# Editing a minibinder against an NAD(P)H-dependent oxidoreductase

The target is an NAD(P)H-dependent oxidoreductase from Chitinibacteraceae, possibly a single domain of it.

Target sequence: MNKNIKLVAISGSLRAASCNSALLRAVKAMAPIHIQVSLFEQMAFIPPFNPDINIDEFPLLAQLRDQIIAADGVLIASPEYAHGISGVMKNLLDWMVNTPAFVNKPVAILNAAPRAHHAFDSLKEVLTMMSANLLYEASITVPVIGEIKTTEAILRTPLICMDILKSLASFSEFDQATID

Starting binder sequence: GRTKRDKREIFFELAEAFVRLMYIWVEDAREKLGGKYPKEIDEALKAIDKFDEFVKKQLERIRQ

A model of the two together, with the target as the first chain:
């Protein structure tokens, strides 16, 4: 039986050299073949949240919402800016608050900066308020620092790769019991 | 809804992903060693090849 697990991976950074984006690209590159990781890297094209505007007026955003609804889980990697969630990440979450996209959705937070605990804690609070199913065992902090800042460097770092595989394995065990 | 996946299949799929990483790590070792010890590197690659073949066979059996 070939049952693929679909994950949507969302980077909260617009930087070309983002450690968080590099981490998610490494996750996609090393994922077991039954786990399909789709990267969303178009945060720059999501308009500022406005509750008076229907999300369906923006095809990219509506497509992301529908993709998240259909997914078995979501991976979020966001930098810490000013002791908080990045503006682009919070903006995306604001658009999703009144949708079913995150309700009971398995979510893992991948933190690329060991000392970025404020953003990590704030993401947990926001996702909890949105009724997401935050997977503690799949939510990890990995030291994407120094010479380990690119996707290639991450893939050459065994301890980080082991943490990533462990995180991905949590989705394989979880989704069969709770989504239906 | 989704049914529980076979634990053996999950195990070998993770092993398959690990095999891809082992090839990356052997190539990194070759670079760090400056091309020294080519025989030992070749033996490591052959061992990874055998494990990879074993993993693929188990997945084929499980998926029949």

All structures and binding effects here are computed estimates that experiments would have to confirm.

## Candidate 1: W25V

The edit under evaluation is W25V, and the result is predicted to bind more loosely than the incumbent, our starting design. It replaces a large aromatic side chain in the binder's first helix with a small, branched one. Neither design can be placed reliably on the target, so contacts cannot explain the loss, though reduced hydrophobic surface may contribute. Trp25 stays.

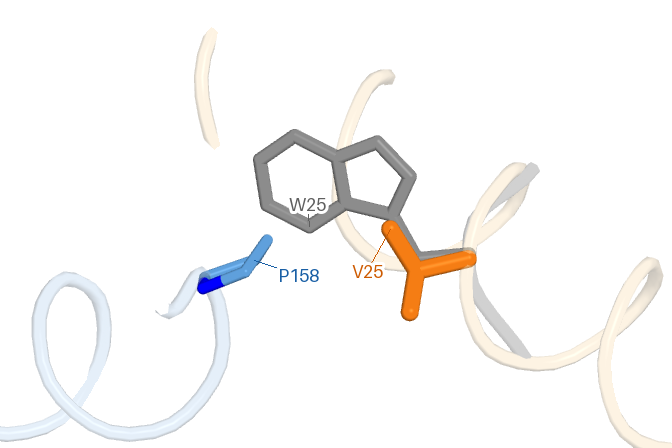
W25V near target Pro158, with the old binder laid onto the new pose; close-ups show the old side chain in gray, the new in orange and target residues in blue. Each close-up shows one of several predicted models, with close polar atoms joined by dashes; the text follows the consensus of the predictions, so the two can differ.

## Candidate 2: T3S

The T3S mutant should bind the target much as the incumbent does. This edit in the binder's N-terminal loop removes a methyl group and keeps the hydroxyl. The binding position remains uncertain, and Thr3 is retained.

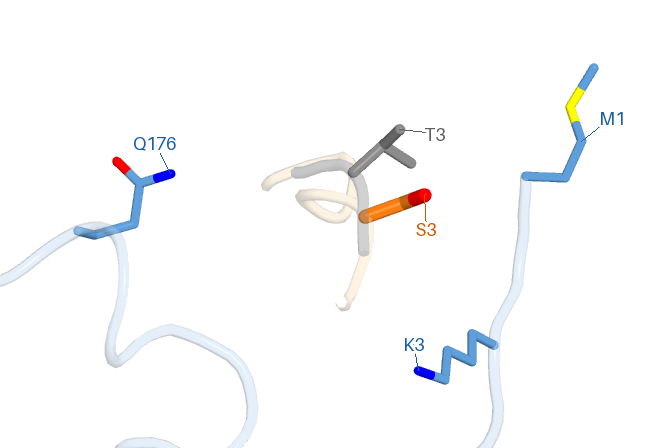
T3S with target Met1, Lys3 and Gln176.

## Candidate 3: R2K

With R2K, the binder likely ranks alongside the incumbent. Lysine preserves the positive charge and long reach of arginine in the same loop. Neither version docks convincingly, so there are no contacts to compare, and Arg2 stays.

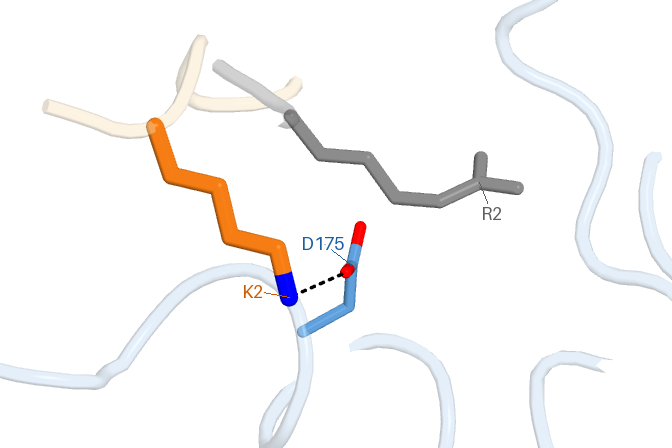
R2K near target Asp175, with the old binder laid onto the new pose.

## Candidate 4: E16N

The predicted outcome of E16N for target engagement is a loss. Asparagine removes a negative charge from the first helix and is less inclined to be helical than glutamate. Either could matter, but without a dependable complex the cause stays open. Glu16 is kept.

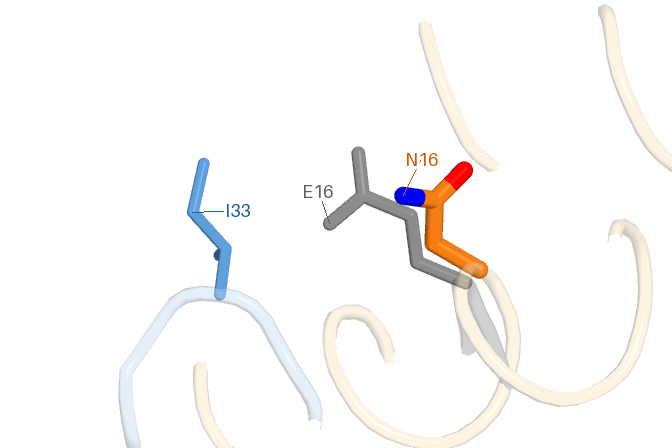
E16N with target Ile33.

## Candidate 5: I24V

As for I24V, the binder is expected to bind about as well as before. This first-helix side chain loses a carbon while remaining branched and hydrophobic. With placement still unresolved, the tie says little about the position's role. The starting design remains the incumbent.

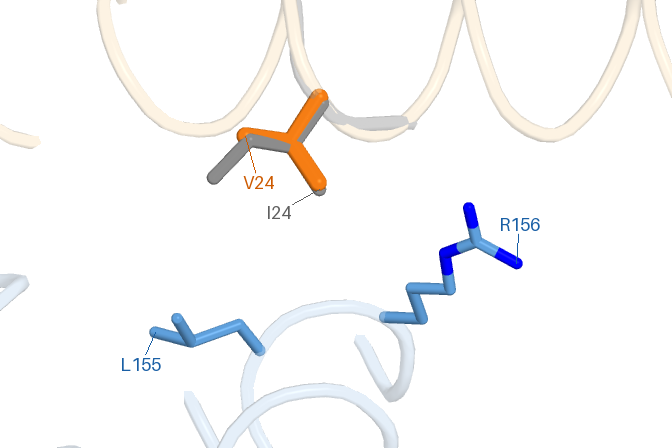
I24V with target Leu155 and Arg156.

## Candidate 6: D6E

Here is how the D6E variant fares: it is predicted to bind far better. The binder now adopts a well-defined position, in which Glu6, early in the first helix, only grazes the target's Met1 and Lys3.

Such light contact does not explain so large a gain. Glutamate has the same charge as aspartate but reaches farther and suits helices better, so it may steady this end of the helix. D6E is carried forward as the incumbent.

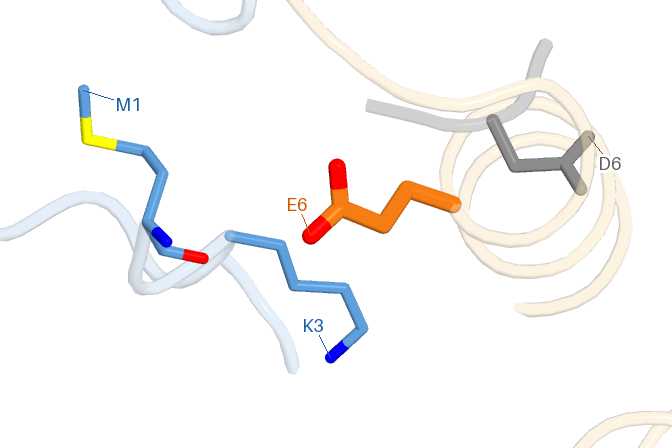
D6E with target Met1 and Lys3.

## Candidate 7: R2Q, I10L, E13D

Next come R2Q, I10L and E13D together, and the result is predicted to bind far more loosely than the incumbent.

Before the edits, binder Arg2 hydrogen-bonds to the backbone of target Lys3 and Ser172, while binder Ile10 rests against target Lys3, His34 and Phe174. Binder Glu13 forms a salt bridge with Lys3, a hydrogen bond with His34, and close contacts with Ile33 and His34. Afterwards, no reliable complex emerges. Lost charge, altered branching or a shorter acid could each disturb this cluster, and we cannot separate their effects. All three edits are dropped.

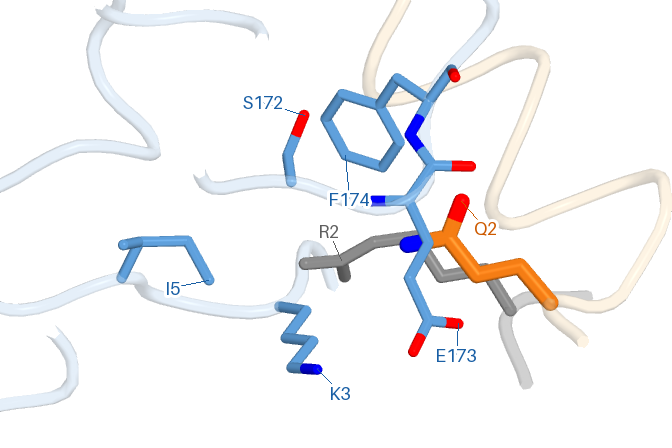
R2Q with target Lys3, Ile5, Ser172, Glu173 and Phe174.

## Candidate 8: F12M

The F12M mutant should bind much less avidly than the incumbent. Phe12, in the binder's first helix, has no persistent target contact, yet with methionine the docking becomes uncertain. The interface contacts offer no explanation; the ring may help support the binder's own fold. Phe12 stays.

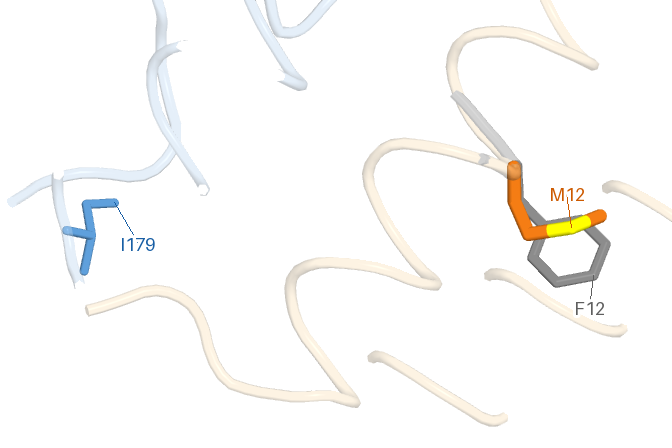
F12M with target Ile179.

## Candidate 9: L21H

With L21H, the binder likely ranks far below the incumbent. Leu21, midway along the first helix, nestles against the target's Met30, Cys161 and Leu165, all on helices. With histidine, the binder has no settled placement. A polar ring probably suits this greasy patch poorly, since burying its nitrogens without hydrogen-bond partners is costly, and its shape also differs from leucine's. The edit is discarded.

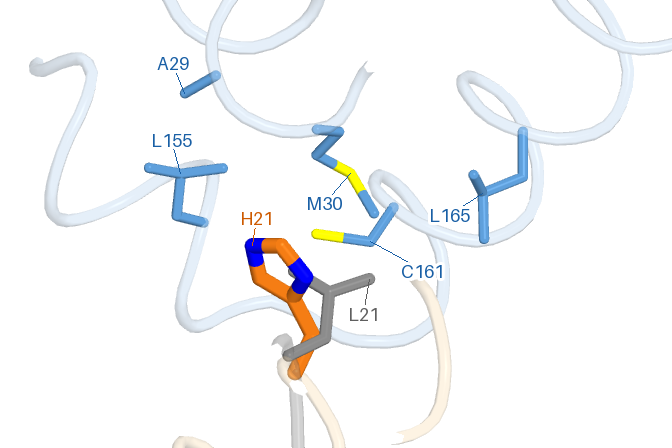
L21H with target Ala29, Met30, Leu155, Cys161 and Leu165.

## Candidate 10: R2L

For R2L, the computed outcome is essentially no change in engagement. The binder's loop gives up Arg2's hydrogen bonds to the backbone of target Lys3 and Ser172. In exchange, Leu2 lies against target Met1, Lys3 and Glu173, and its own backbone hydrogen-bonds to Glu173. The new contacts seem to offset the old, suggesting that positive charge is dispensable here. The incumbent keeps Arg2.

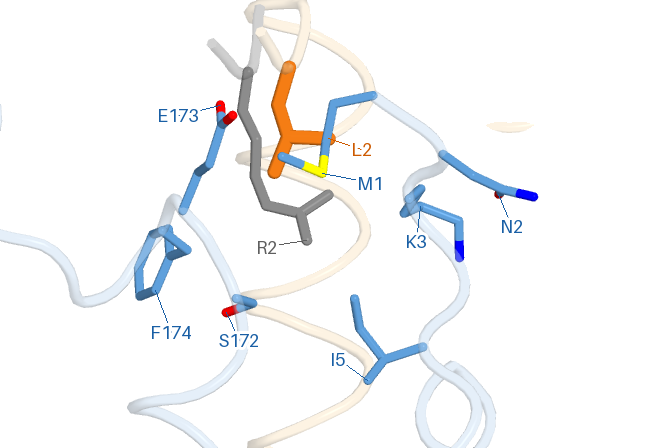
R2L with target Met1, Asn2, Lys3, Ile5, Ser172, Glu173 and Phe174.

## Candidate 11: I24P

As for I24P, the binder ends up binding worse in the prediction. Binder Ile24 leans on target Leu155 and Arg156, whereas Pro24 hardly reaches them. Proline also lacks the amide hydrogen needed for regular helical bonding. Weaker packing and a strained helix are both plausible causes, and would fit the earlier tolerance of valine, although that comparison lacked a defined complex. Ile24 is retained.

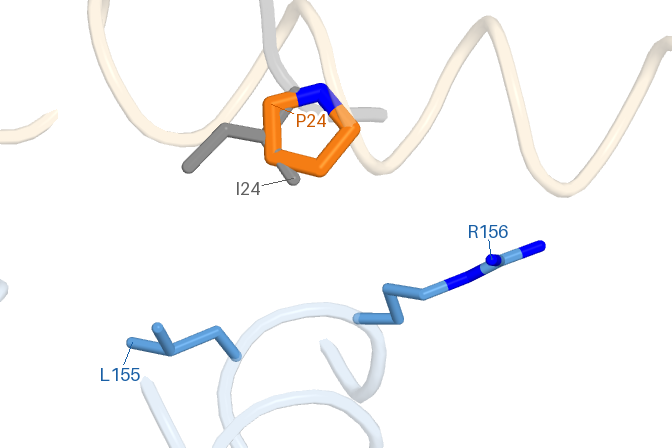
I24P with target Leu155 and Arg156.

## Candidate 12: I10G

The verdict on the I10G variant is that it should bind far worse. Glycine removes the side chain that binder Ile10 sets against target Lys3, His34 and Phe174, and the binder's placement becomes unreliable. The edit probably leaves a gap while also loosening the helix. Together with the earlier candidate containing I10L, this hints that shape matters as well as bulk, but only glycine is tested alone. Ile10 stays.

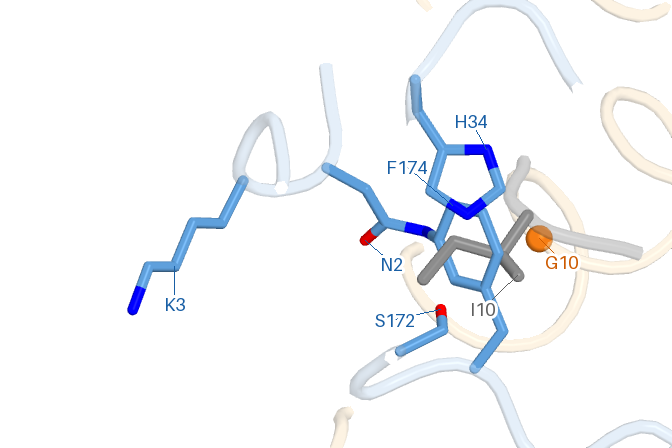
I10G with target Asn2, Lys3, His34, Ser172 and Phe174.

## Candidate 13: K7V, L21W, W25F

Now K7V, L21W and W25F are evaluated together, all in the first helix, and the resulting binder is predicted to be far looser than the incumbent.

Binder Lys7 has no lasting target contact, while Leu21 fills the patch at target Met30, Cys161 and Leu165. Binder Trp25 lies against target Arg156, Pro158 and Cys161 and hydrogen-bonds to the backbone of Leu155. The variant yields no trustworthy complex. Tryptophan may crowd the leucine's site, and phenylalanine lacks the indole NH that can donate a hydrogen bond. Both ideas agree with the earlier L21H and W25V results, but no edit can be singled out, and none is kept.

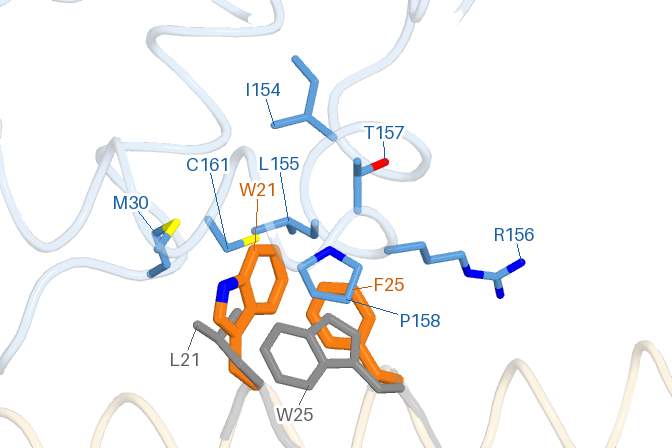
L21W and W25F with target Met30, Ile154, Leu155, Arg156, Thr157, Pro158 and Cys161, the variant laid onto the earlier design's pose.

## Candidate 14: E31L

The E31L mutant should bind far less avidly than the incumbent. Glu31, late in the binder's first helix, forms a salt bridge with target Arg156. Leucine cannot pair with that charge, and the predicted complex loses its definition. The bridge may therefore anchor this end of the interface. Glu31 is kept.

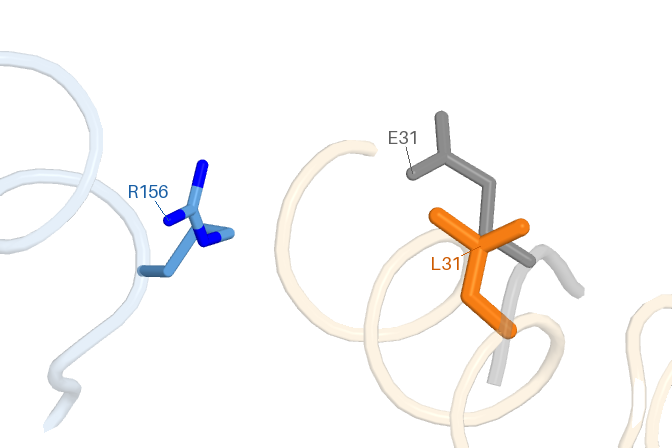
E31L with target Arg156.

## Candidate 15: E6Y

With E6Y, the binder likely ranks below the incumbent. Where binder Glu6 skims target Met1 and Lys3, Tyr6 settles against target Ile179, and the whole binder shifts. Binder Ile10 gains contact with target Ser172, and binder Arg20 gains a hydrogen bond to the backbone of target Ala29. However, binder Arg2 loses its contact with Lys3 and its hydrogen bonds to the Lys3 and Ser172 backbone. The shifted arrangement appears less favorable overall, so Glu6 stays.

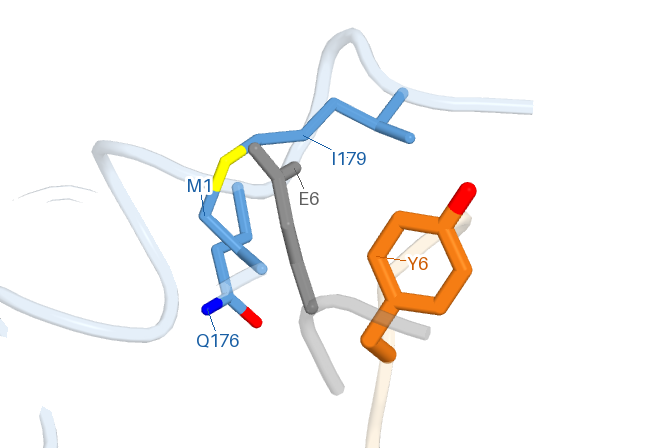
E6Y with target Met1, Gln176 and Ile179, the old binder laid onto the new pose.

## Candidate 16: R2Y, L14M, L45F

The predicted outcome of combining R2Y, L14M and L45F is improved engagement.

In the binder's loop, Tyr2 lies against target Met1, Lys3 and Ser172, preserving arginine's hydrogen bond to the Ser172 backbone but losing the one to Lys3. In the first helix, Leu14 reaches only target Pro32, while the longer Met14 also meets His34 and Leu165. Position 45, in the second helix, makes no sustained target contact with either side chain. Broader packing is a reasonable explanation, though credit cannot be assigned to any single edit. All three pass into the new incumbent.

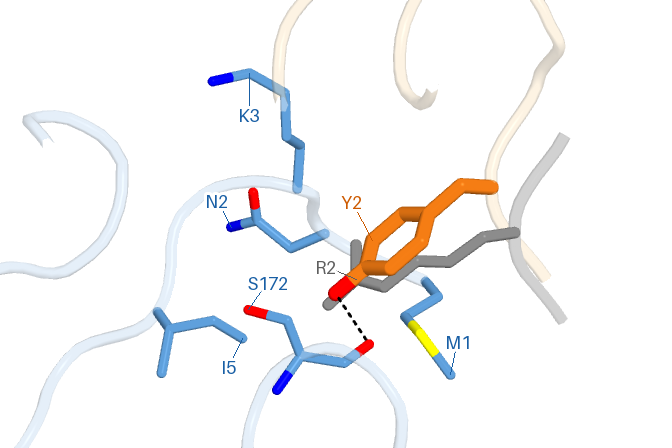
R2Y with target Met1, Asn2, Lys3, Ile5 and Ser172.

## Candidate 17: M14F

As for M14F, the binder is expected to bind better than the incumbent. Phe14 keeps methionine's contacts with target Pro32, His34 and Leu165 and extends to Leu168 and Ala169. The broad ring probably fills this largely hydrophobic space between a target loop and helix more completely. Elsewhere, binder Tyr2, Lys7 and Ile10 pick up contacts with target Glu173, Thr178 and Phe174, respectively. The edit is kept.

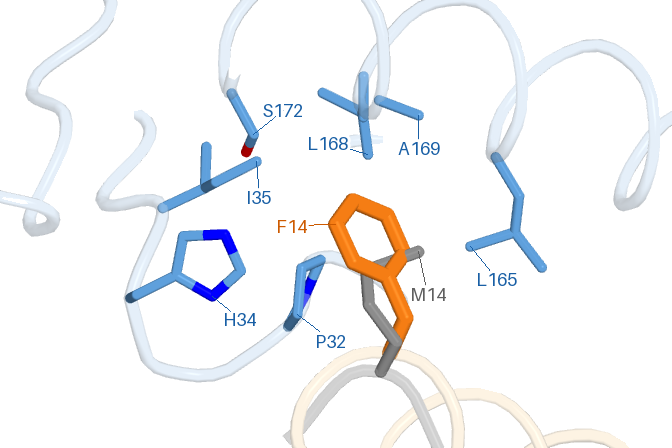
M14F with target Pro32, His34, Ile35, Leu165, Leu168, Ala169 and Ser172.

## The resulting design

Candidate 17 is the best design overall, differing from the start by R2Y, D6E, L14F and L45F. It has a well-defined modelled interface and is predicted to bind far better than the starting binder.

Final binder sequence: GYTKREKREIFFEFAEAFVRLMYIWVEDAREKLGGKYPKEIDEAFKAIDKFDEFVKKQLERIRQ

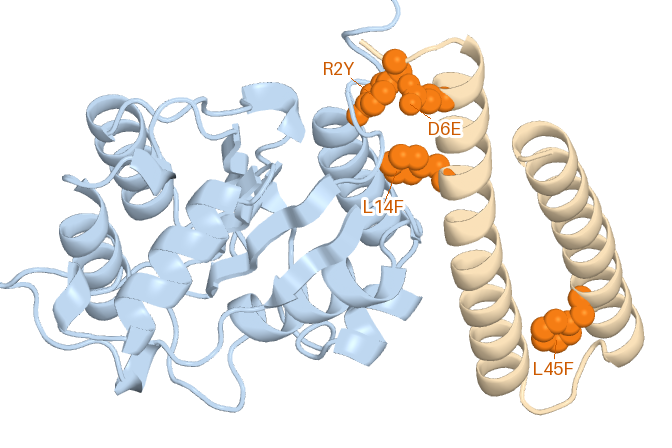
The whole final complex, with the target in pale blue, the binder in pale orange and side chains that differ from the start as orange spheres.

## What this target wants from a binder

The predictions favor one long helix presenting fitted hydrophobic side chains, with acidic residues toward both ends. At the center, they favor an aromatic ring at binder position 14, between target Pro32, His34 and the helix bearing Leu165. They also favor Ile10 against target His34 and Phe174, and Leu21 against target Met30 and Cys161. Binder Ile24 and Trp25 cover the region around target Leu155 and Arg156, with tryptophan supplying both bulk and a hydrogen bond.

At one end, binder Glu9 and Glu13 pair with target Lys3; at the other, binder Asp28 and Glu31 pair with target Arg156. Of these acids, only Glu31 is tested alone. Binder Phe11, Ala17 and Phe18 add packing and Arg20 adds hydrogen bonds to the target backbone, though none is varied. Position 2 accommodates several chemistries, while Glu6 and Phe12 are favored for reasons their contacts leave unclear.

The predictions argue against glycine at binder position 10, proline at 24, histidine at 21, a small side chain at 25, and removing the charge at 31. They also disfavor aspartate or tyrosine at 6, methionine at 12 and, with no defined complex to explain it, asparagine at 16.